Target, a homoserine dehydrogenase from a hydrothermal vent metagenome: MAMVKTRFKVVVLGLGRVGSTFLLKLSQIENVGIDIVAAVEKDSTALGHSIAESSNIPVYTNPREIVKLGEAIDIIFDLTGSAETRKLLRADLARAGNQHTVLVTEVMAHFIWNLMDEVGGLPDFHHDTGY

Starting binder, a nanobody: QVQLVESGGGLVQAGGSLRLSCAASGRTSSIFVVAWFRQAPGKEREFVAAVAGRSITNYADSVKGRFTISRDNAKNTVFLQMNSLKPEDTAVYYCAAGILLGNLGDEDDYDYWGQGTQVTVSS

Backbone model:
Amino acid sequence: MAMVKTRFKVVVLGLGRVGSTFLLKLSQIENVGIDIVAAVEKDSTALGHSIAESSNIPVYTNPREIVKLGEAIDIIFDLTGSAETRKLLRADLARAGNQHTVLVTEVMAHFIWNLMDEVGGLPDFHHDTGY
Amino acid sequence: QVQLVESGGGLVQAGGSLRLSCAASGRTSSIFVVAWFRQAPGKEREFVAAVAGRSITNYADSVKGRFTISRDNAKNTVFLQMNSLKPEDTAVYYCAAGILLGNLGDEDDYDYWGQGTQVTVSS
């Protein structure tokens, strides 16, 4: 019988309004084991930066630093709205030989958001989504 | 759509208490943050208090310790308990709701607004 994975180590990239809301929604899920092991936000004044720190979540300013955490990361949620960031991370993961970590774009995050809310969708507050 | 309806306003003596209610209807499951703003005659609308998610709260300095915001998700209702009221608290109080967490004091970060309820504190 195959082992059922019950805990997931995740990273949230981008702590703007969407990323900060997503991070808090993830942290409030009681029925799924989610460990938010890092967040990435280059702007130290962004709202989500202080929220992540108050929850003892390390915040990095450069998304490429996340690749150094290796295959310990199960999922990276890219909520930066930056196609450039997404492209760089995909290249870095490939260069590192990491075939485990899944990079989740805004489309899939939107889908997961809807599941968390049972009904409804992510608001379109990112006019340039970058994917 | 989400509709917000405030209630509980009225006239009260200084030092008294009032409890405001903000009832939400429609697609309420998408609401992440609810806030109260107020506007006194001749003044700009200002932030009073907000609740985000389950229990994250924030208050304007002028009301901290006197006002308490709370949320009853089963009834889709947010309350503002106002104690030790002062004449300076006289204003129209507005309920606002947002789908995303933003700058809590920034009116532009809220998506839905109620019509307001008058609170008058007599000296």

The site is a helical surface of the target. At the start, binder F32 in CDR1 rests on target T21, L24 and K25, while R54 in CDR2 forms a salt bridge with target E30. CDR3 gathers around target R17. Residues are numbered sequentially along each chain, without an antibody numbering scheme. Every structure and outcome here comes from computation, and nothing has been measured.

## Variant 1: CDR3 charges

What does L101K+G102E+D109E do to the starting design?

Prediction: It ranks far worse. Binder L101 originally lies against target I51, and the backbones of L101 and D109 hydrogen-bond to target R17. The variant has no reliable pose. Lysine may suit the greasy I51 contact poorly, but the replacements cannot be judged separately.

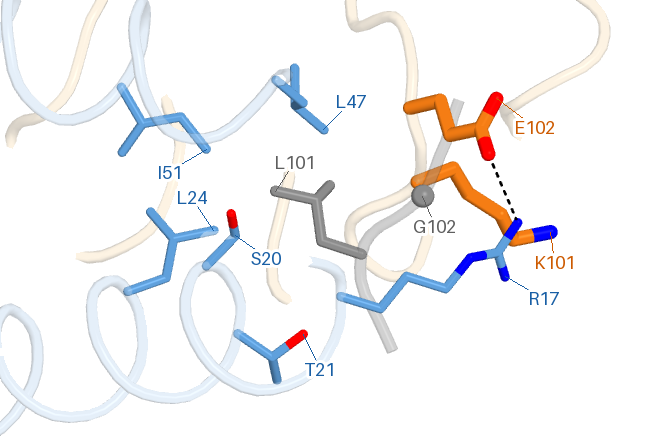
L101K+G102E near target R17, T21 and I51, with old side chains gray, new ones orange and target residues blue. In every panel, a dashed line is a polar contact in that particular model; some don't hold up in repeat predictions, and the text doesn't count them.

## Variant 2: Positions 27, 99 and 100

How does R27N+I99Q+L100S compare?

Prediction: It scores far below the start. Binder R27 has no lasting contact, but I99 leans on target P123, and L100 on target R17, V18 and W113. With polar replacements the binding position becomes uncertain, plausibly because nonpolar packing is lost.

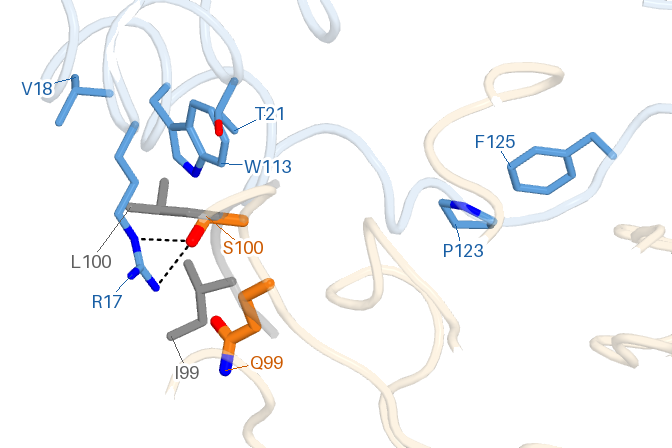
L100S+I99Q beside target V18, W113 and P123.

## Variant 3: Glycine in CDR1

What follows from F32G alone?

Prediction: Predicted affinity decreases sharply, and no dependable pose emerges. Glycine has no side chain to cover target T21, L24 and K25 as the ring does, and it may also loosen CDR1.

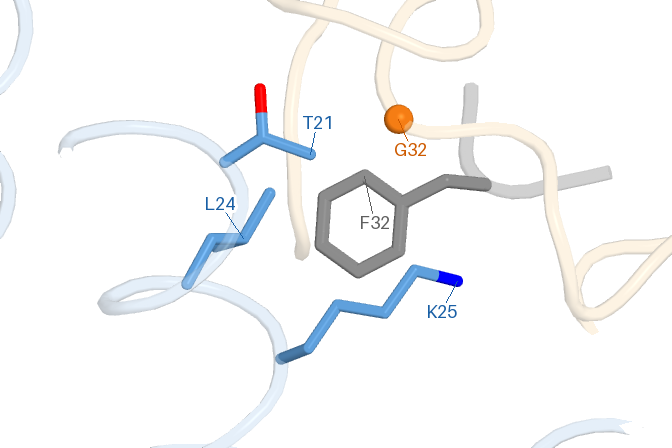
F32G facing target T21, L24 and K25.

## Variant 4: CDR1 and CDR3

What about F32G+I99Q+G102Y?

Prediction: This is expected to be a much weaker binder than the start. Tyrosine adds bulk where binder G102 only grazes target R17 and L47, but the pose is again unresolved. F32G suffices for such a drop, so little is learned about its partners.

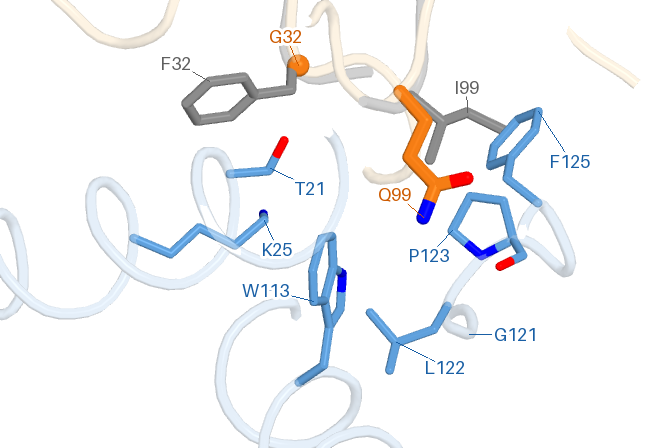
I99Q+F32G laid onto the earlier design's pose, near target T21, K25 and P123.

## Variant 5: Valine in CDR3

How does L101V fare?

Prediction: It ranks far better and becomes the running best. Binder V101 keeps the backbone hydrogen bonds to target R17 and T21 and the packing on I51. As the pose shifts, it also settles against target S20, T21 and L24. The shorter, branched side chain probably lets the loop sit more snugly.

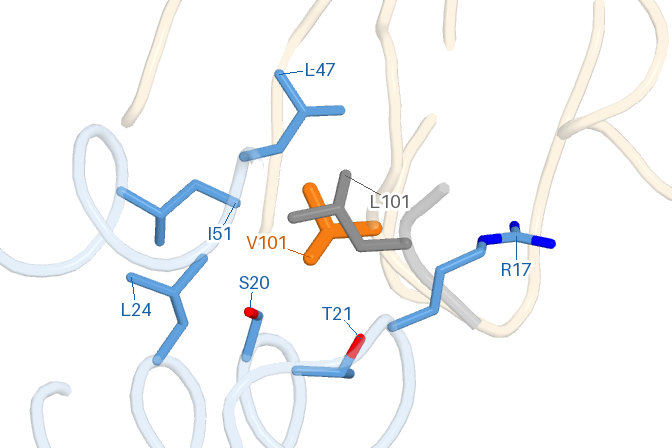
L101V among target S20, T21, L24 and I51.

## Variant 6: Tyrosine in CDR2

With V101 in place, what does R54Y do?

Prediction: Predicted affinity is much lower. Binder R54 hydrogen-bonds with target Q28 and pairs its charge with target E30. Tyrosine retains only packing on Q28, and the binder moves. This pose seems to depend on arginine's polar links.

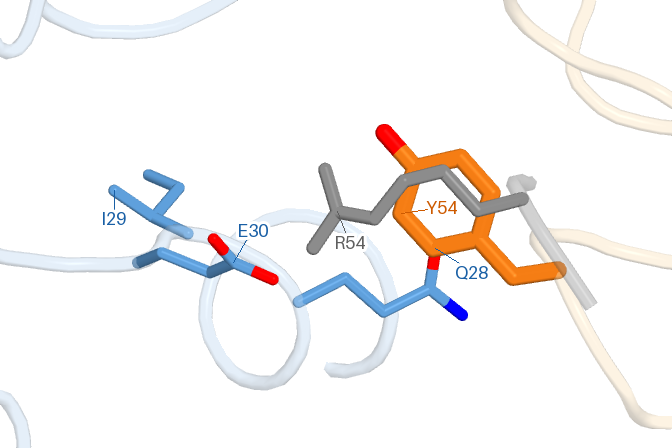
R54Y next to target Q28 and E30.

## Variant 7: CDR2 and CDR3

Where does S55T+I56Y+L100E rank?

Prediction: It ranks worse than the running best. Binder I56 only brushes the target, whereas Y56 reaches target L24, I51 and S54 and hydrogen-bonds to S50. T55 stays clear. In the shifted pose, however, binder E100 gives up leucine's contacts with target V18, T21 and W113, and both it and V101 lose their backbone bonds to R17. The CDR3 losses apparently outweigh the gains.

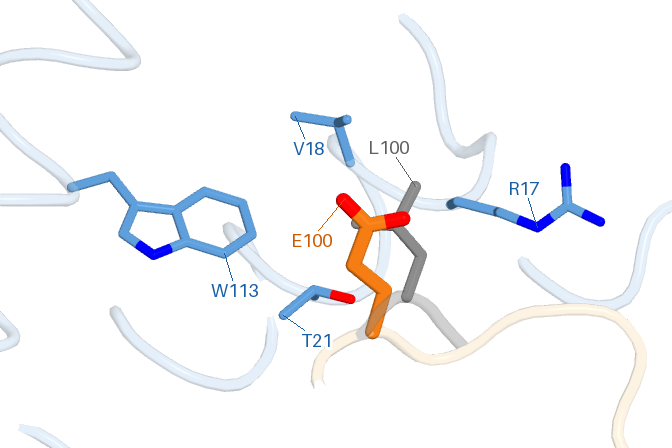
L100E beside target R17, V18, T21 and W113.

## Variant 8: Positions 55 and 100

What happens with just S55T+L100E?

Prediction: It scores far below the running best and cannot be placed with confidence. It differs from variant 7 only in lacking binder Y56, so that tyrosine appears to cushion the loss, perhaps through its added helix contacts.

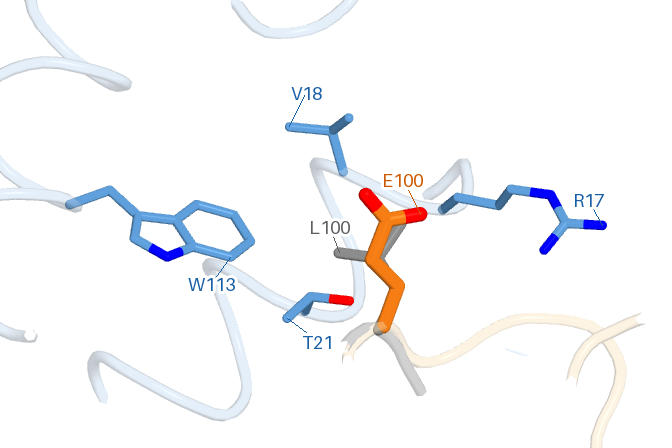
L100E with target V18, T21 and W113.

## Variant 9: Glycine in CDR3

Does N103G matter?

Prediction: Predicted affinity decreases steeply, leaving no trustworthy pose. Binder N103 merely skims target L47, so contacts do not explain this. Glycine may make the loop too flexible.

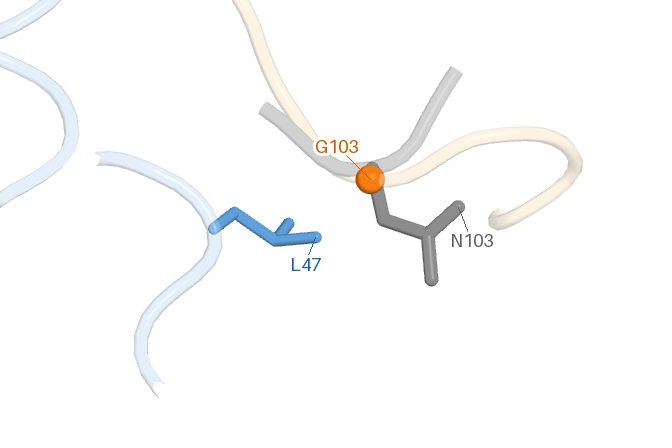
N103G laid onto the earlier design's pose, near target L47.

## Variant 10: Positions 29, 102 and 109

How does S29D+G102N+D109T perform?

Prediction: It ranks far worse, with an uncertain pose. Threonine cannot reproduce binder D109's salt bridge with target R17. Aspartate at binder position 29 could also repel target D117, and G102N may strain the loop. Any of these could contribute.

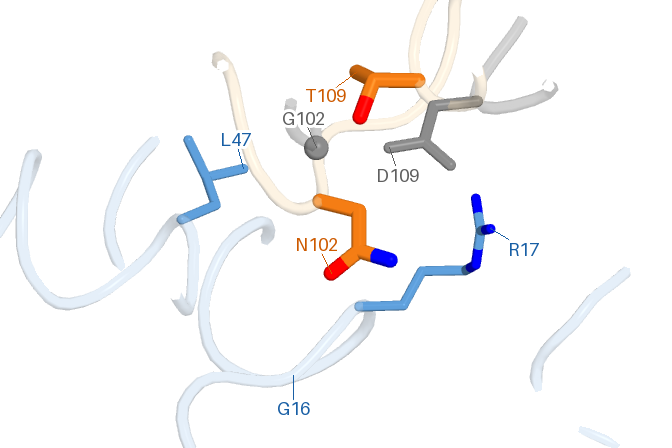
G102N+D109T near target G16, R17 and L47.

## Variant 11: Glutamate in CDR3

What does L100E do by itself?

Prediction: It is expected to be a far weaker binder than the running best, and it finds no convincing pose. Although target R17 offers an opposite charge, binder L100 also covers target V18 and W113, where a carboxylate is probably costly to bury. This replacement is enough to account for variant 8.

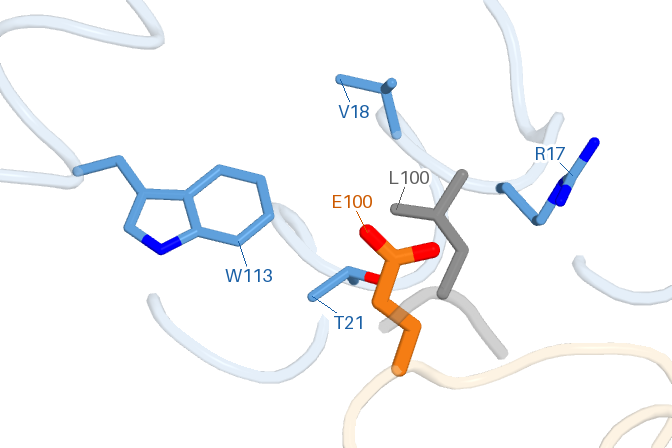
L100E opposite target R17, V18 and W113.

## Variant 12: Threonine in CDR2

And S55T by itself?

Prediction: It scores about level with the running best and is not kept. Binder S55 has no stable contact, and threonine only just reaches target Q28, so the extra methyl seems to have little to do in this pose.

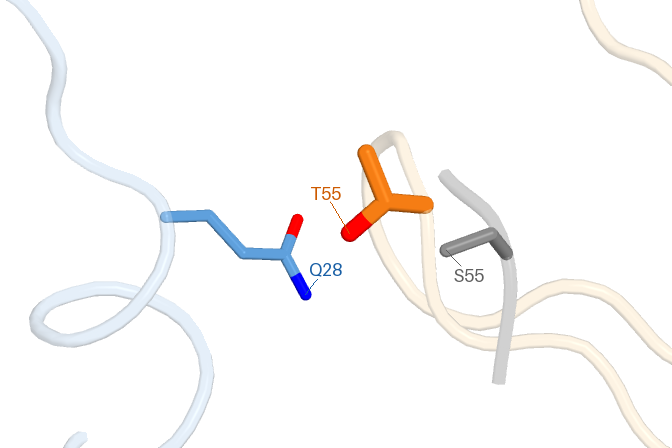
S55T near target Q28.

## Variant 13: Positions 32 and 54

What comes of F32V+R54Y?

Prediction: Predicted affinity is far lower. Binder V32 keeps target T21 and K25 but loses L24, and Y54 again forfeits the E30 salt bridge. The pose moves, bringing binder I56 onto target I51 and S54 while L100 and V101 lose their backbone bonds to R17. R54Y alone causes a large drop, so valine's share is unclear.

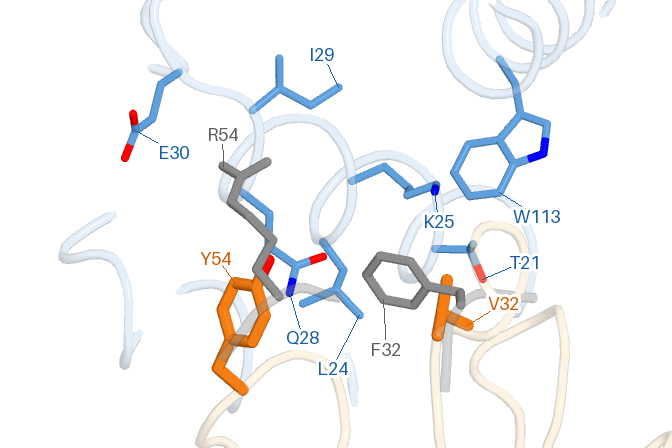
F32V+R54Y along target T21, K25, Q28 and E30.

## Variant 14: Positions 32 and 56

How does F32V+I56Y compare?

Prediction: It scores above the running best and takes its place. Here binder V32 preserves packing on target T21, L24 and K25, while Y56 spreads over target L47, S50, I51 and S54, which isoleucine does not engage. The binder shifts: V101 and L104 gain target L47, R54 loses its backbone bond to Q28, and L100 lets go of R17. The broad ring is a plausible source of the gain, though the replacements act together here.

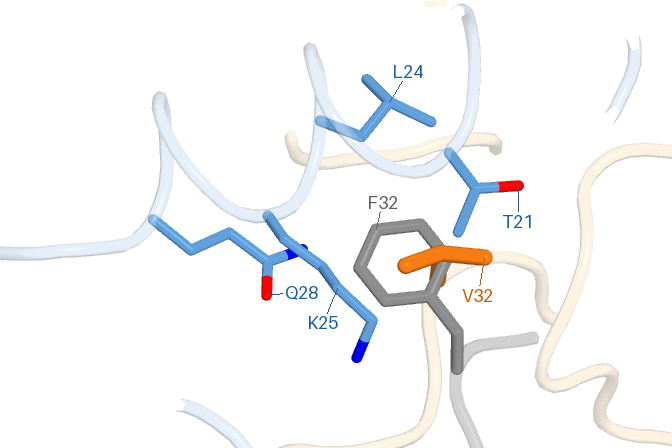
F32V against target T21, L24 and K25.

## Variant 15: Positions 54, 55 and 98

On this new background, what does R54Y+S55T+G98A do?

Prediction: Predicted affinity increases, making this the running best. Binder R54 now has only glancing contacts, which may be why tyrosine is tolerated here; Y54 rests on target Q28. Binder T55 goes from grazing target S54 to hydrogen-bonding with target S54 and S55. A98 makes no steady contact.

Elsewhere, binder A52 meets target I51, framework R71 hydrogen-bonds to Q28 and L100 regains R17, while V32 loses K25 and V101 loses L47. The credit belongs to the combination.

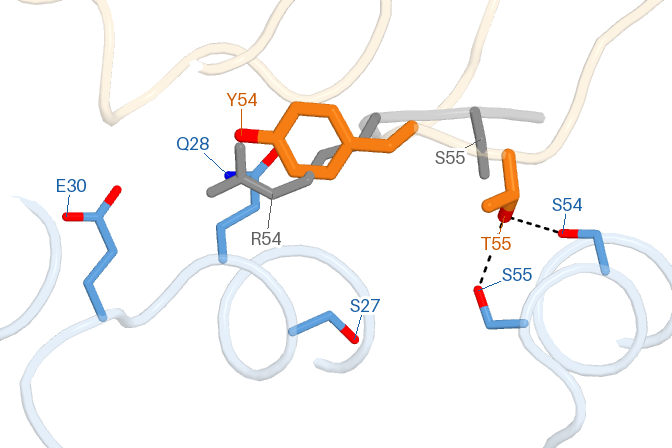
S55T+R54Y beside target Q28, S54 and S55.

## Variant 16: Moving an arginine

What is the effect of R27S+S29R?

Prediction: Predicted affinity is essentially unchanged, and the variant is set aside. Binder position 27 loses a faint contact with target D117, while R29 trades serine's light touches for packing on target V119. These look like peripheral contacts of little weight.

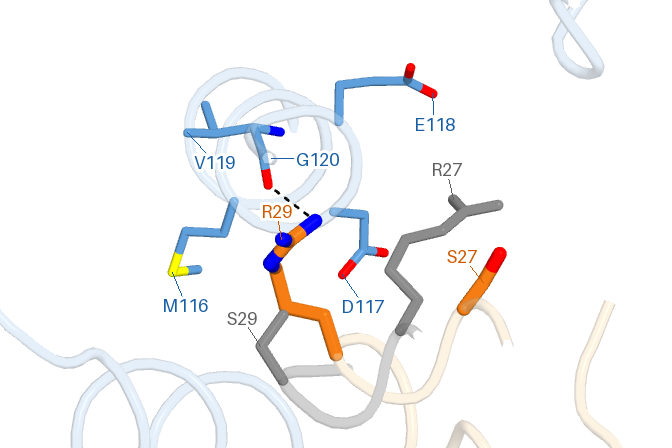
S29R+R27S near target M116, D117 and V119.

## Variant 17: Asparagine in CDR2

Where does Y54N land?

Prediction: It ranks about the same, so the running best stays. Both the ring's packing on target Q28 and binder R71's hydrogen bond to Q28 disappear, suggesting that neither is essential in this pose.

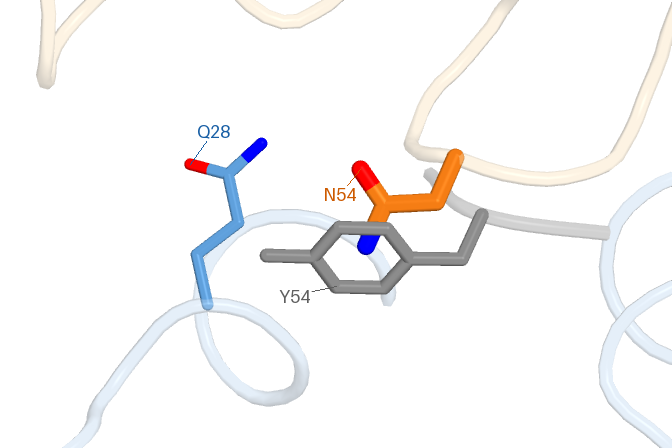
Y54N beside target Q28.

## The resulting design

The overall best is variant 15, carrying F32V+R54Y+S55T+I56Y+G98A+L101V. It ranks far better than the start, with a confidently modelled interface.

Final sequence: QVQLVESGGGLVQAGGSLRLSCAASGRTSSIVVVAWFRQAPGKEREFVAAVAGYTYTNYADSVKGRFTISRDNAKNTVFLQMNSLKPEDTAVYYCAAAILVGNLGDEDDYDYWGQGTQVTVSS

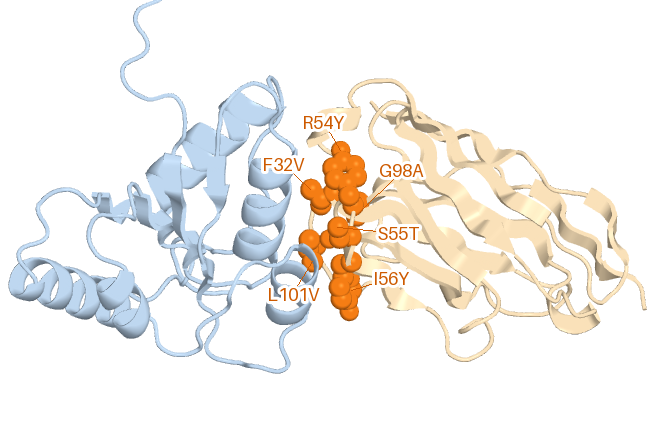
The whole final complex, with the target pale blue, the binder pale orange and side chains that differ from the start as orange spheres.

## What this target wants

The predictions favor compact nonpolar side chains against the helix bearing target T21 and L24. Valine at binder position 101, with its backbone bond to T21, is the clearest single gain. Position 100 favors leucine over glutamate despite nearby target R17, whose salt bridge comes from binder D109. Position 32 accepts phenylalanine or, alongside Y56, valine.

On the helix bearing target I51, the favored design places a broad aromatic ring at binder position 56 and a hydrogen-bonding threonine at 55, with L104 against target L47. Binder position 54 depends on the pose: arginine matters while it bridges to target E30, whereas the final pose accepts tyrosine or asparagine.

The predictions argue against glycine at binder positions 32 and 103, negative charge at 100, and combinations that put polar or charged residues into CDR3's nonpolar contacts.